Substitutions in an antibody Fv against a DUF3343 domain-containing protein

The target was a DUF3343 domain-containing protein from Eubacteriales, or possibly one domain of it: MSQYALLICRSQTEAIGLRRHLGQMGVPGEVARPPRHERTESCGWAVRVGASQADEAVRRLRQLGLSPCRVMPDEGGGA

The starting Fv, numbered sequentially along each chain, was: VH: QVQLVQSGAEVKKPGASVKVSCKAFGYTFNSDYIHWVRQAPGQGLEWVGWIHPKIGFTNYAQKFQGRVTMTRDTSISTAYMELSRLRSDDTAVYYCARDDAYDPENNIWGQGTMVTVSS VL: DIQMTQSPSSVSASVGDRVTIACRASESLEDDLNWYQQRPGKAPQLLIYAVSKLASGVPSRFSGSGSGTDFTLTINSLQPEDFATYYCQQGLAAPFTFGGGTKLEIK

The two are predicted to dock like this:
């Protein structure tokens, strides 16, 4: 079962930026690639965060004008 | 020409409150976090918290929760830190610092404000 | 909270010496480790970010290395302006904790 969530992002630059914003909020994150079948040309990057922290962190990011493409469970896919 | 300018030194008695200001020049004040860090005489650096000026979000270190309040006035590009119920161990230099989530090179600090708490 | 342990707490050295300063985190930081320099009576200044990246204007005699929980700041060929206090800081997640500092003094 996944203890992580993925915040799907539009670019590596956005993923790096969101990761740093999440760190400010006390939510450690890792820049990652989503599973291949979840990638699109416009949303092919992600930040992996703890699943229990994801919903509140995303809510605060959206109030700052920073929205991921979507949020999904990280099902423990490989590298 | 980017700089943060802080209010002057303060001397307070135990139990009082202090409010330190931090005025920003040369960048878009609403875009970046303002952190507050303190340093007791002869001691190391201690993170107090931050404010993001856009909508006034804050995050405080647990030891200051309930005693610290961080605010801003965007019309004058100024952040504030207020610390209440002062104790002698709150004696420190208090710094504000800009933190740009996208560019660490934009990490700049104010000159510091000495707050002395004594009987 | 991530605890940052810094050693030594002080070091005496001469101009021209090579000095290393160690920093250990209680949890893995990946690449979110910063170093600050603080000259007497001044605010801290960012020296190194992301473990090994020099901030703008920082001389190449400064270098950072390490990964995970163990990190090192190295100063090659000390100059008079390098006598200051150095702090590591974890940048992974708030609360952004600092090491206890290393005071570098002229011998």
């Amino acid at each position: 079962m996944s203890q992580y969530a993925l915040l799907i992002c539009r670019s590596q630059t956005e993923a790096i930026g969101l990761r740093r914003h999440l760190g400010q909020m006390g939510v450690p994150g890792e820049v990652a690639r989503p599973p291949r079948h979840e990638r699109t040309e416009s949303c092919g990057w992600a930040v992996r965060v703890g699943a229990s922290q994801a919903d509140e962190a995303v809510r605060r990011l959206r109030q700052l004008g920073l929205s991921p493409c979507r949020v999904m469970p990280d099902e423990g896919g490989g590298a | 020409q980017v700089q943060l300018v802080q209010s002057g030194a303060e001397v307070k008695k135990p139990g009082a409150s202090v409010k330190v200001s931090c005025k920003a020049f040369g960048y878009t004040f609403n875009s970046d976090y303002i952190h507050w860090v303190r340093q007791a005489p002869g001691q190391g650096l201690e993170w107090v918290g931050w404010i993001h000026p856009k909508i006034g979000f804050t995050n405080y270190a647990q030891k200051f929760q309930g005693r610290v309040t961080m605010t801003r006035d965007t019309s004058i590009s100024t952040a504030y830190m207020e610390l209440s119920r002062l104790r002698s161990d709150d004696t420190a230099v208090y710094y504000c610092a800009r933190d740009d989530a996208y560019d660490p090179e934009n990490n700049i600090w104010g000159q510091g404000t000495m707050v002395t708490v004594s009987s | 909270d991530i605890q940052m342990t810094q050693s030594p707490s002080s070091v005496s050295a001469s101009v021209g010496d090579r000095v290393t300063i160690a920093c250990r985190a209680s949890e893995s930081l990946e690449d979110d480790l910063n170093w600050y320099q603080q000259r007497p009576g001044k605010a801290p200044q960012l020296l190194i970010y992301a473990v090994s990246k020099l901030a703008s204007g920082v001389p190449s005699r400064f270098s950072g290395s390490g990964s995970g929980t163990d990190f090192t700041l190295t100063i090659n060929s000390l100059q008079p302006e390098d006598f200051a206090t150095y702090y590591c800081q974890q940048g992974l997640a708030a609360p952004f904790t600092f090491g206890g500092g290393t005071k570098l003094e002229i011998k």

All structures and outcomes were computed rather than measured, with each effect coming from a comparison of predicted interfaces.

1. The first candidate carried heavy-chain F57P+T58R, in CDR-H2. Phe57 had rested against target Arg60, Gln63 and Leu64, and the backbone of Thr58 had hydrogen-bonded to that same arginine. The pair ranked worse than the starting design, which remained the running best. No reliable pose emerged. Proline may have distorted the loop, or the new arginine may have been repelled by target Arg60, but the effects could not be separated.

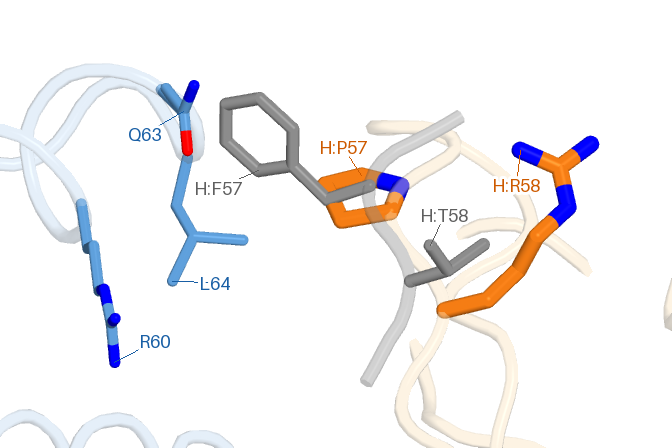
Heavy-chain F57P+T58R, with old side chains in gray, new ones in orange, and target Arg60, Gln63 and Leu64 in blue. The close-ups each come from a single predicted structure, whose polar contacts are dashed; a bond that most other predictions lack is treated as absent in the text.

2. Next came heavy-chain N59Q+Y102G. Asn59, in CDR-H2, had hydrogen-bonded to the backbone of target Gln24, while Tyr102, in CDR-H3, had lain against target Gly17 and His21. This candidate ranked worse and was dropped. Its placement on the target was uncertain. A longer amide could have overshot its hydrogen-bond partner, and glycine could have loosened CDR-H3.

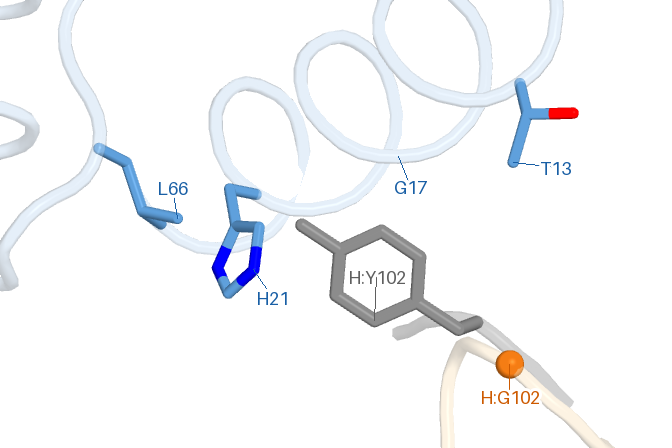
Heavy-chain Y102G, overlaid on the earlier pose, near target Gly17 and His21.

3. Light-chain D32W replaced a CDR-L1 aspartate that had formed salt bridges with target Arg19 and Arg20. The ranking was about the same, so the starting design stayed. Tryptophan packed against those arginines instead. An aromatic face can pair well with an arginine side chain, which perhaps made up for the lost charge attraction.

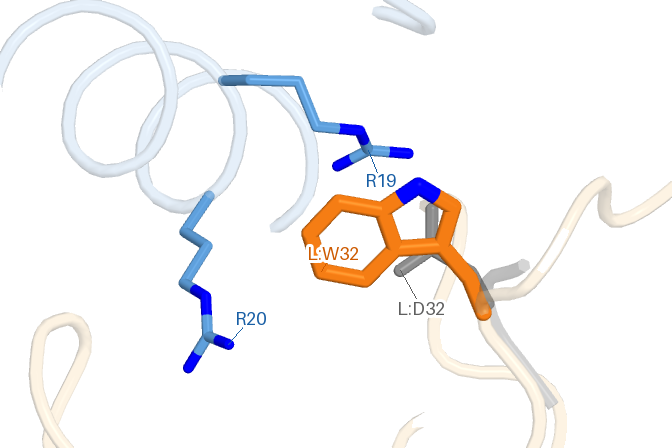
Light-chain D32W beside target Arg19 and Arg20.

4. Heavy-chain F57L exchanged the CDR-H2 ring that had touched target Arg60, Gln63 and Leu64 for a smaller, aliphatic side chain. It ranked better and became the running best. Leucine kept the packing with target Arg60 and Leu64, though not Gln63, and elsewhere light-chain Glu30 came to rest against target Glu30. Leucine probably fitted this helical surface more comfortably while still covering its nonpolar parts.

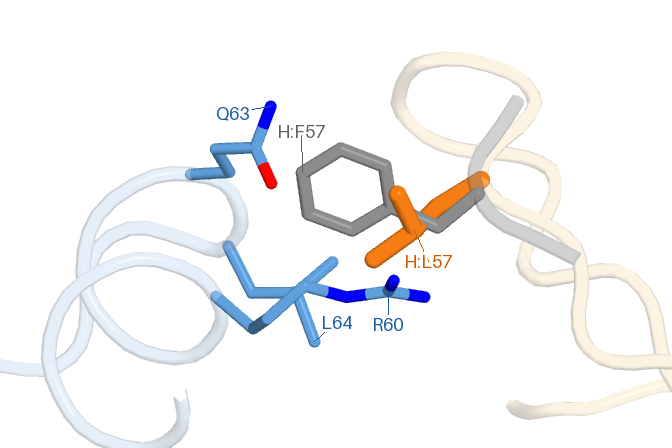
Heavy-chain F57L with target Arg60, Gln63 and Leu64.

5. Heavy-chain W50Y altered a CDR-H2 tryptophan that had both leaned on target Gln24 and hydrogen-bonded to its backbone. The result ranked far worse, and Trp50 was kept. The complex could no longer be modelled with confidence. Tyrosine has a smaller ring system and holds its hydrogen-bond donor in a different place, so it probably could not do both jobs at once.

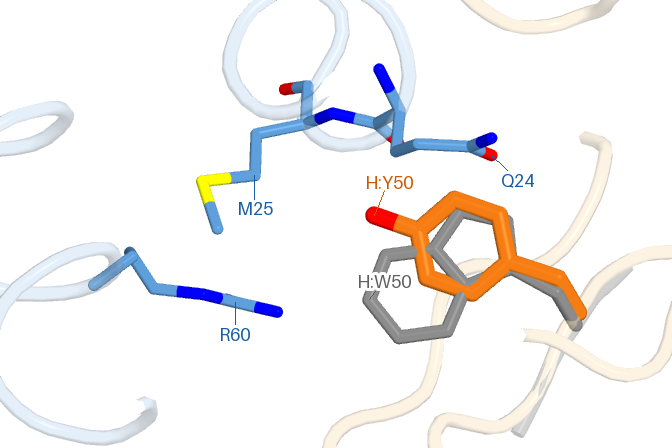
Heavy-chain W50Y, overlaid on the earlier pose, with target Gln24, Met25 and Arg60.

6. This candidate combined heavy-chain L57T + light-chain A94V. Leu57 had packed against target Arg60 and Leu64, and Ala94, in CDR-L3, had shared a backbone-to-backbone hydrogen bond with target Gly23. Together the substitutions ranked far worse, and neither was retained. There was no dependable pose to inspect. Threonine may have offered too little nonpolar surface, or branched valine may have crowded the closely paired backbones.

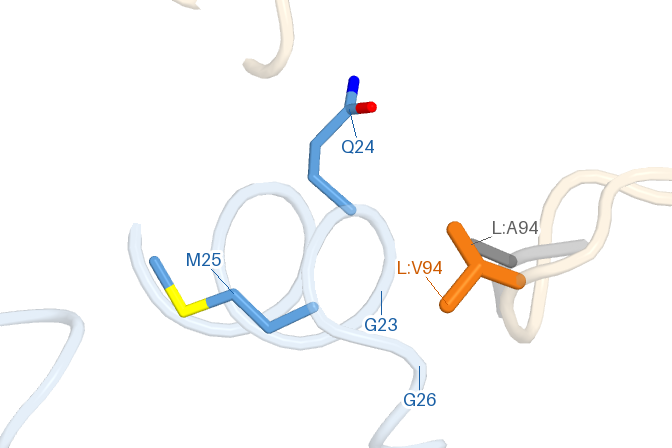
Light-chain A94V, overlaid on the earlier pose, along target Gly23 to Gly26.

7. Heavy-chain Y102L + light-chain L92Y changed both CDR3 loops. Tyr102 had packed against target Gly17 and His21, hydrogen-bonding to that histidine and, through its own backbone, to target Arg20. Leu92 had touched target Pro28. The combination ranked better, and both substitutions were carried forward. Leu102 only grazed the target, whereas Tyr92 kept the proline contact and added a hydrogen bond to the backbone of target Gly29. That bond offered a plausible explanation, although neither substitution was tested alone.

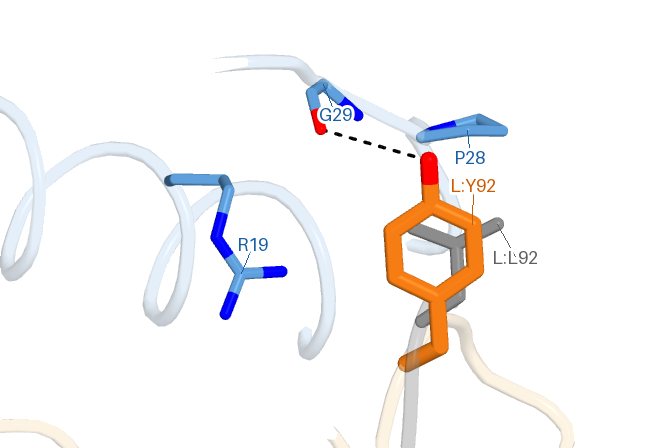
Light-chain L92Y near target Arg19, Pro28 and Gly29.

8. Light-chain G91F put a ring on a CDR-L3 glycine that had made no consistent contact with the target. It ranked far worse, leaving the running best unchanged. The prediction gave no trustworthy arrangement, so contacts could not explain the result. There may have been no room for the ring, or the loop may have needed a backbone shape that glycine adopts easily.

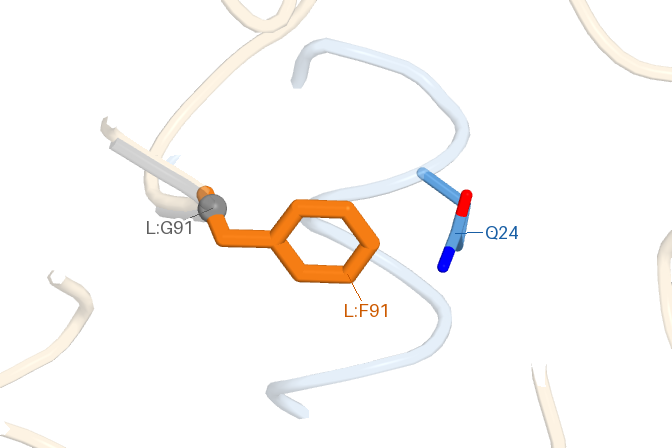
Light-chain G91F, overlaid on the earlier pose, with target Gln24.

9. Heavy-chain L102Y + light-chain K53N restored the CDR-H3 tyrosine and altered CDR-L2. Leu102 had just brushed target Gly17, Arg20 and His21, and Lys53 had no lasting target contact. This version ranked worse and was set aside. Tyr102 regained its packing and its hydrogen bond to target His21, but a salt bridge between light-chain Asp31 and target Arg19 disappeared. That loss may have outweighed the local gain, and either substitution could have caused it.

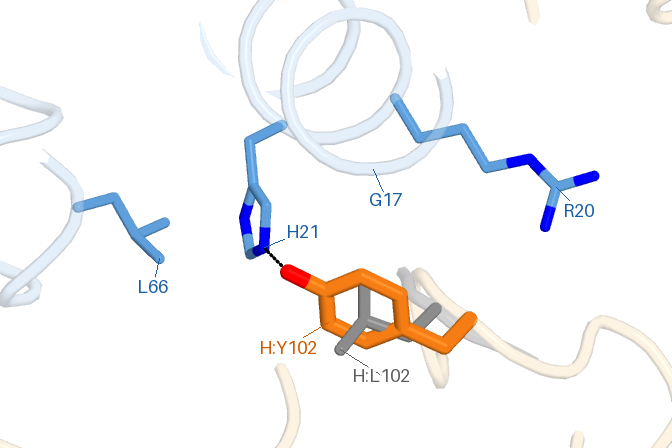
Heavy-chain L102Y facing target Gly17, Arg20 and His21.

10. Light-chain A93Y enlarged a CDR-L3 alanine that, in the running best, had touched only target Gly26. The candidate ranked far better and took over as the running best. Tyrosine spread across target Gly23, Gly26 and Pro28. Glycines leave the backbone exposed and proline offers a nonpolar ring, so this patch probably suited a broad, flat side chain. Here the gain could be assigned to a single substitution.

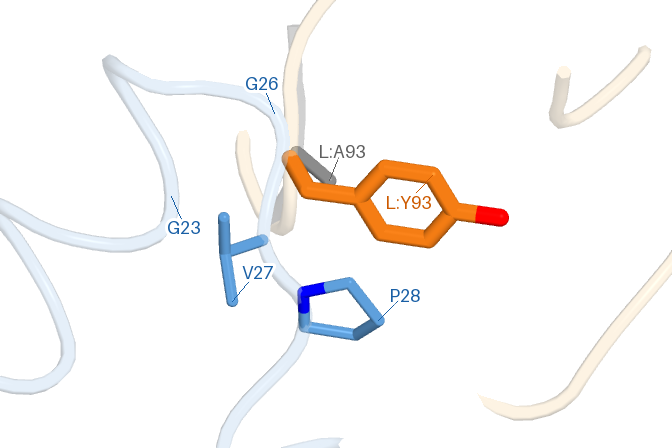
Light-chain A93Y with target Gly23, Gly26, Val27 and Pro28.

11. Light-chain A94N changed the neighboring alanine, whose backbone had hydrogen-bonded to that of target Gly23. It ranked far worse, so alanine stayed. Yet the bond survived, Asn94 packed against target Gln24, and light-chain Asp32 gained a salt bridge to target Arg20. These contacts did not account for the decline. Taken with the valine in candidate 6, it suggested that this position had little tolerance for a larger side chain.

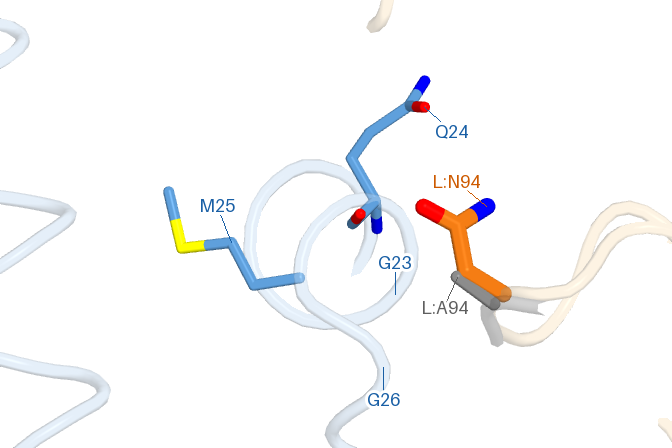
Light-chain A94N alongside target Gly23, Gln24, Met25 and Gly26.

12. Light-chain E30Q removed the charge from a CDR-L1 glutamate that had rested against target Arg19. The ranking hardly moved, and the substitution was not adopted. Glutamine made the same contact. Although the starting design had placed this glutamate near the like-charged target Glu30, its charge seemed to matter little in the running best.

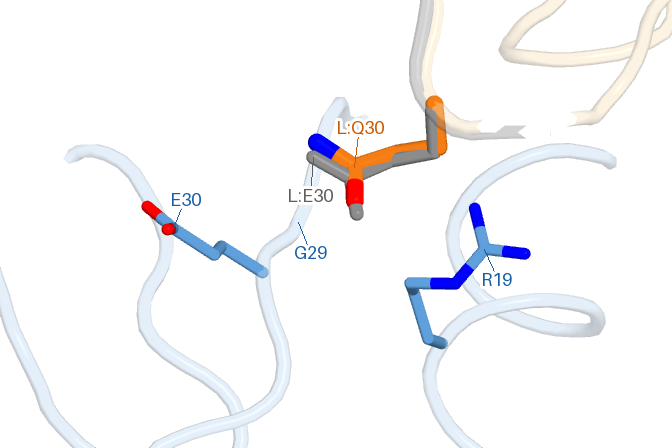
Light-chain E30Q near target Arg19, Gly29 and Glu30.

13. Heavy-chain H52Y + light-chain Y93W introduced larger rings in CDR-H2 and CDR-L3. His52 had touched target Leu64, and Tyr93 had covered target Gly23, Gly26 and Pro28. Against the running best, the pair ranked worse and was discarded. Both new rings kept those partners. However, heavy-chain Lys54 lost its hydrogen bond to the backbone of target Leu64, and heavy-chain Leu57 came away from target Arg60 and Leu64. Extra bulk at either site may have shifted CDR-H2.

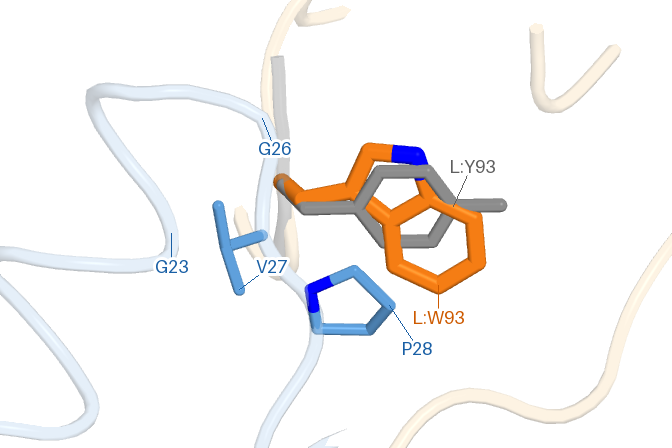
Light-chain Y93W with target Gly23, Gly26 and Pro28.

14. Heavy-chain L57V + light-chain D32N shortened the leucine lying against target Arg60 and Leu64 and neutralized the aspartate paired with target Arg19. The candidate ranked worse, and the running best stood. Val57 touched target Gln63 instead, Asn32 hydrogen-bonded to target Arg19, and heavy-chain Leu102 gained a backbone hydrogen bond to target Arg20. Meanwhile light-chain Glu30 and Asp31 lost hold of target Arg19, and heavy-chain Lys54 lost its bond to target Leu64. Either the shorter reach or the missing charge could have contributed, though candidate 3 had tolerated losing that charge.

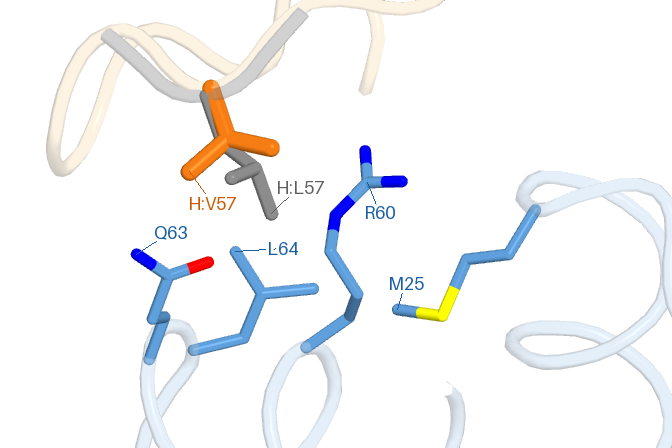
Heavy-chain L57V near target Met25, Arg60, Gln63 and Leu64.

15. Heavy-chain Y33I replaced a CDR-H1 tyrosine that had hydrogen-bonded to target His21 and packed against both His21 and Gln24. Isoleucine ranked far worse and was not kept. It still touched target Gln24, but no longer His21. Heavy-chain His35, Leu57 and Thr58 lost contacts with target Gln24, Leu64 and Arg60, respectively, while heavy-chain Ile55 and Asp99 made new ones with target Leu64 and Gln24. The tyrosine's ring and hydroxyl therefore seemed to hold the histidine and to help seat the surrounding heavy-chain residues.

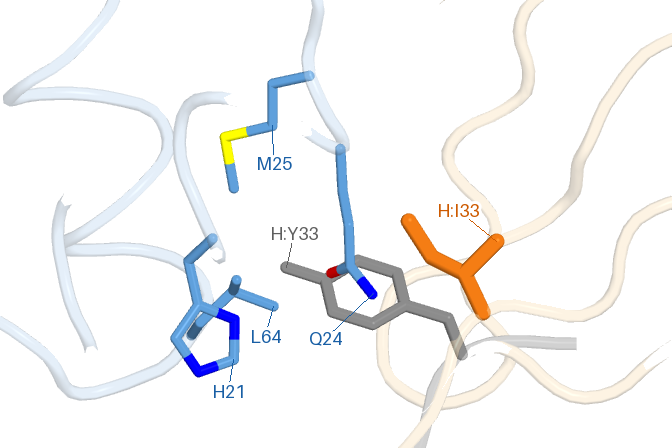
Heavy-chain Y33I with target His21, Gln24, Met25 and Leu64.

16. Light-chain Y93R put a long, charged side chain where tyrosine had lain over target Gly23, Gly26 and Pro28. It ranked worse, so Tyr93 remained. Arginine reached the same patch, but heavy-chain Leu57 and Thr58 both lost contact with target Arg60. A flexible side chain perhaps set the Fv against the target less well than the tyrosine ring had.

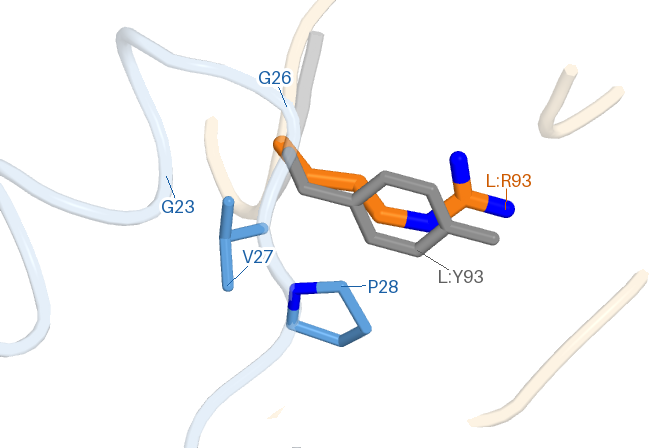
Light-chain Y93R beside target Gly23, Gly26 and Pro28.

17. Heavy-chain I55T + light-chain Y93S brought in small polar side chains. Ile55, in CDR-H2, had touched target Gln63, and Tyr93 had spanned the target's glycine and proline patch. This pairing ranked worse and was not carried forward. Ser93 merely skimmed the patch, while Thr55 met target Leu64. Heavy-chain Leu57 moved from target Arg60 to Gln63, heavy-chain Lys54 and Thr58 lost their hydrogen bonds to the target, and light-chain Glu30 touched target Glu30. Losing the ring probably hurt, given candidate 10, but the threonine's share was unknown.

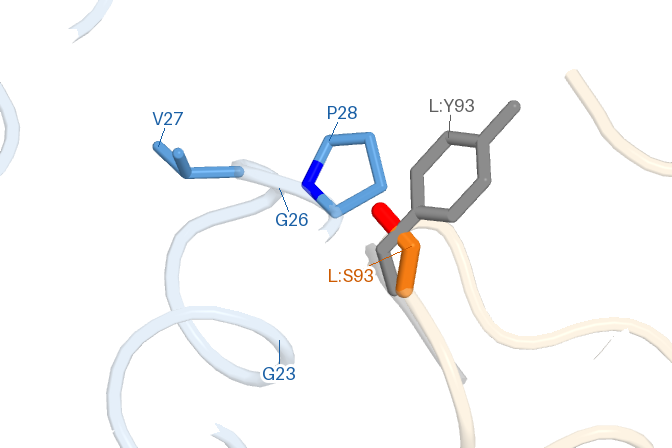
Light-chain Y93S with target Gly23, Gly26, Val27 and Pro28.

The best design overall was candidate 10, which carried heavy-chain F57L+Y102L and light-chain L92Y+A93Y. It ranked far better than the start, and its interface was predicted with confidence.

Its sequence was: VH: QVQLVQSGAEVKKPGASVKVSCKAFGYTFNSDYIHWVRQAPGQGLEWVGWIHPKIGLTNYAQKFQGRVTMTRDTSISTAYMELSRLRSDDTAVYYCARDDALDPENNIWGQGTMVTVSS VL: DIQMTQSPSSVSASVGDRVTIACRASESLEDDLNWYQQRPGKAPQLLIYAVSKLASGVPSRFSGSGSGTDFTLTINSLQPEDFATYYCQQGYYAPFTFGGGTKLEIK

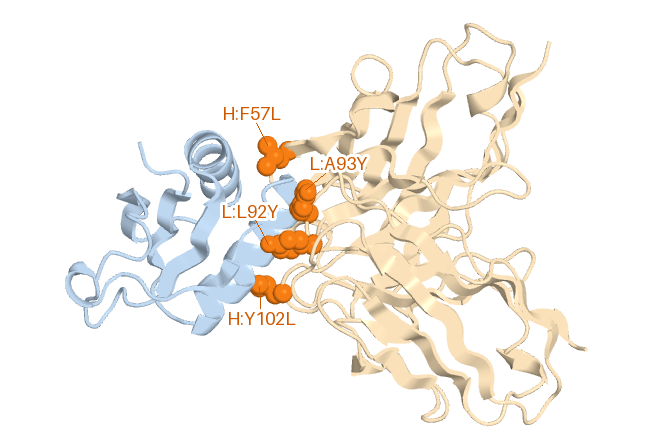
The whole final complex, with the target in pale blue, the Fv in pale orange, and side chains that differ from the start as orange spheres.

The predictions favored a binder centered on the target helix bearing His21 and Gln24. That surface called for tyrosine at heavy-chain 33 and tryptophan at heavy-chain 50, aromatic side chains that both packed and hydrogen-bonded. Heavy-chain His35, Asn59 and Asp99 added hydrogen bonds to target Gln24, though none was varied alone.

Along the target stretch from Gly23 to Gly29, the clearest preference was for tyrosine at light-chain 93, over both alanine and arginine. Light-chain Tyr92, which reached the target backbone, was favored together with heavy-chain Leu102. Against target Arg60 and Leu64, leucine was the best side chain tried at heavy-chain 57. Acidic CDR-L1 residues faced target Arg19, but this edge was more forgiving, accepting glutamine at light-chain 30 or, in the starting design, tryptophan at light-chain 32.

The predictions argued against enlarging light-chain Gly91 or Ala94, against giving up heavy-chain Tyr33 or Trp50, and against substitutions that kept their local contacts while CDR-H2 lost its grip on target Arg60 or Leu64.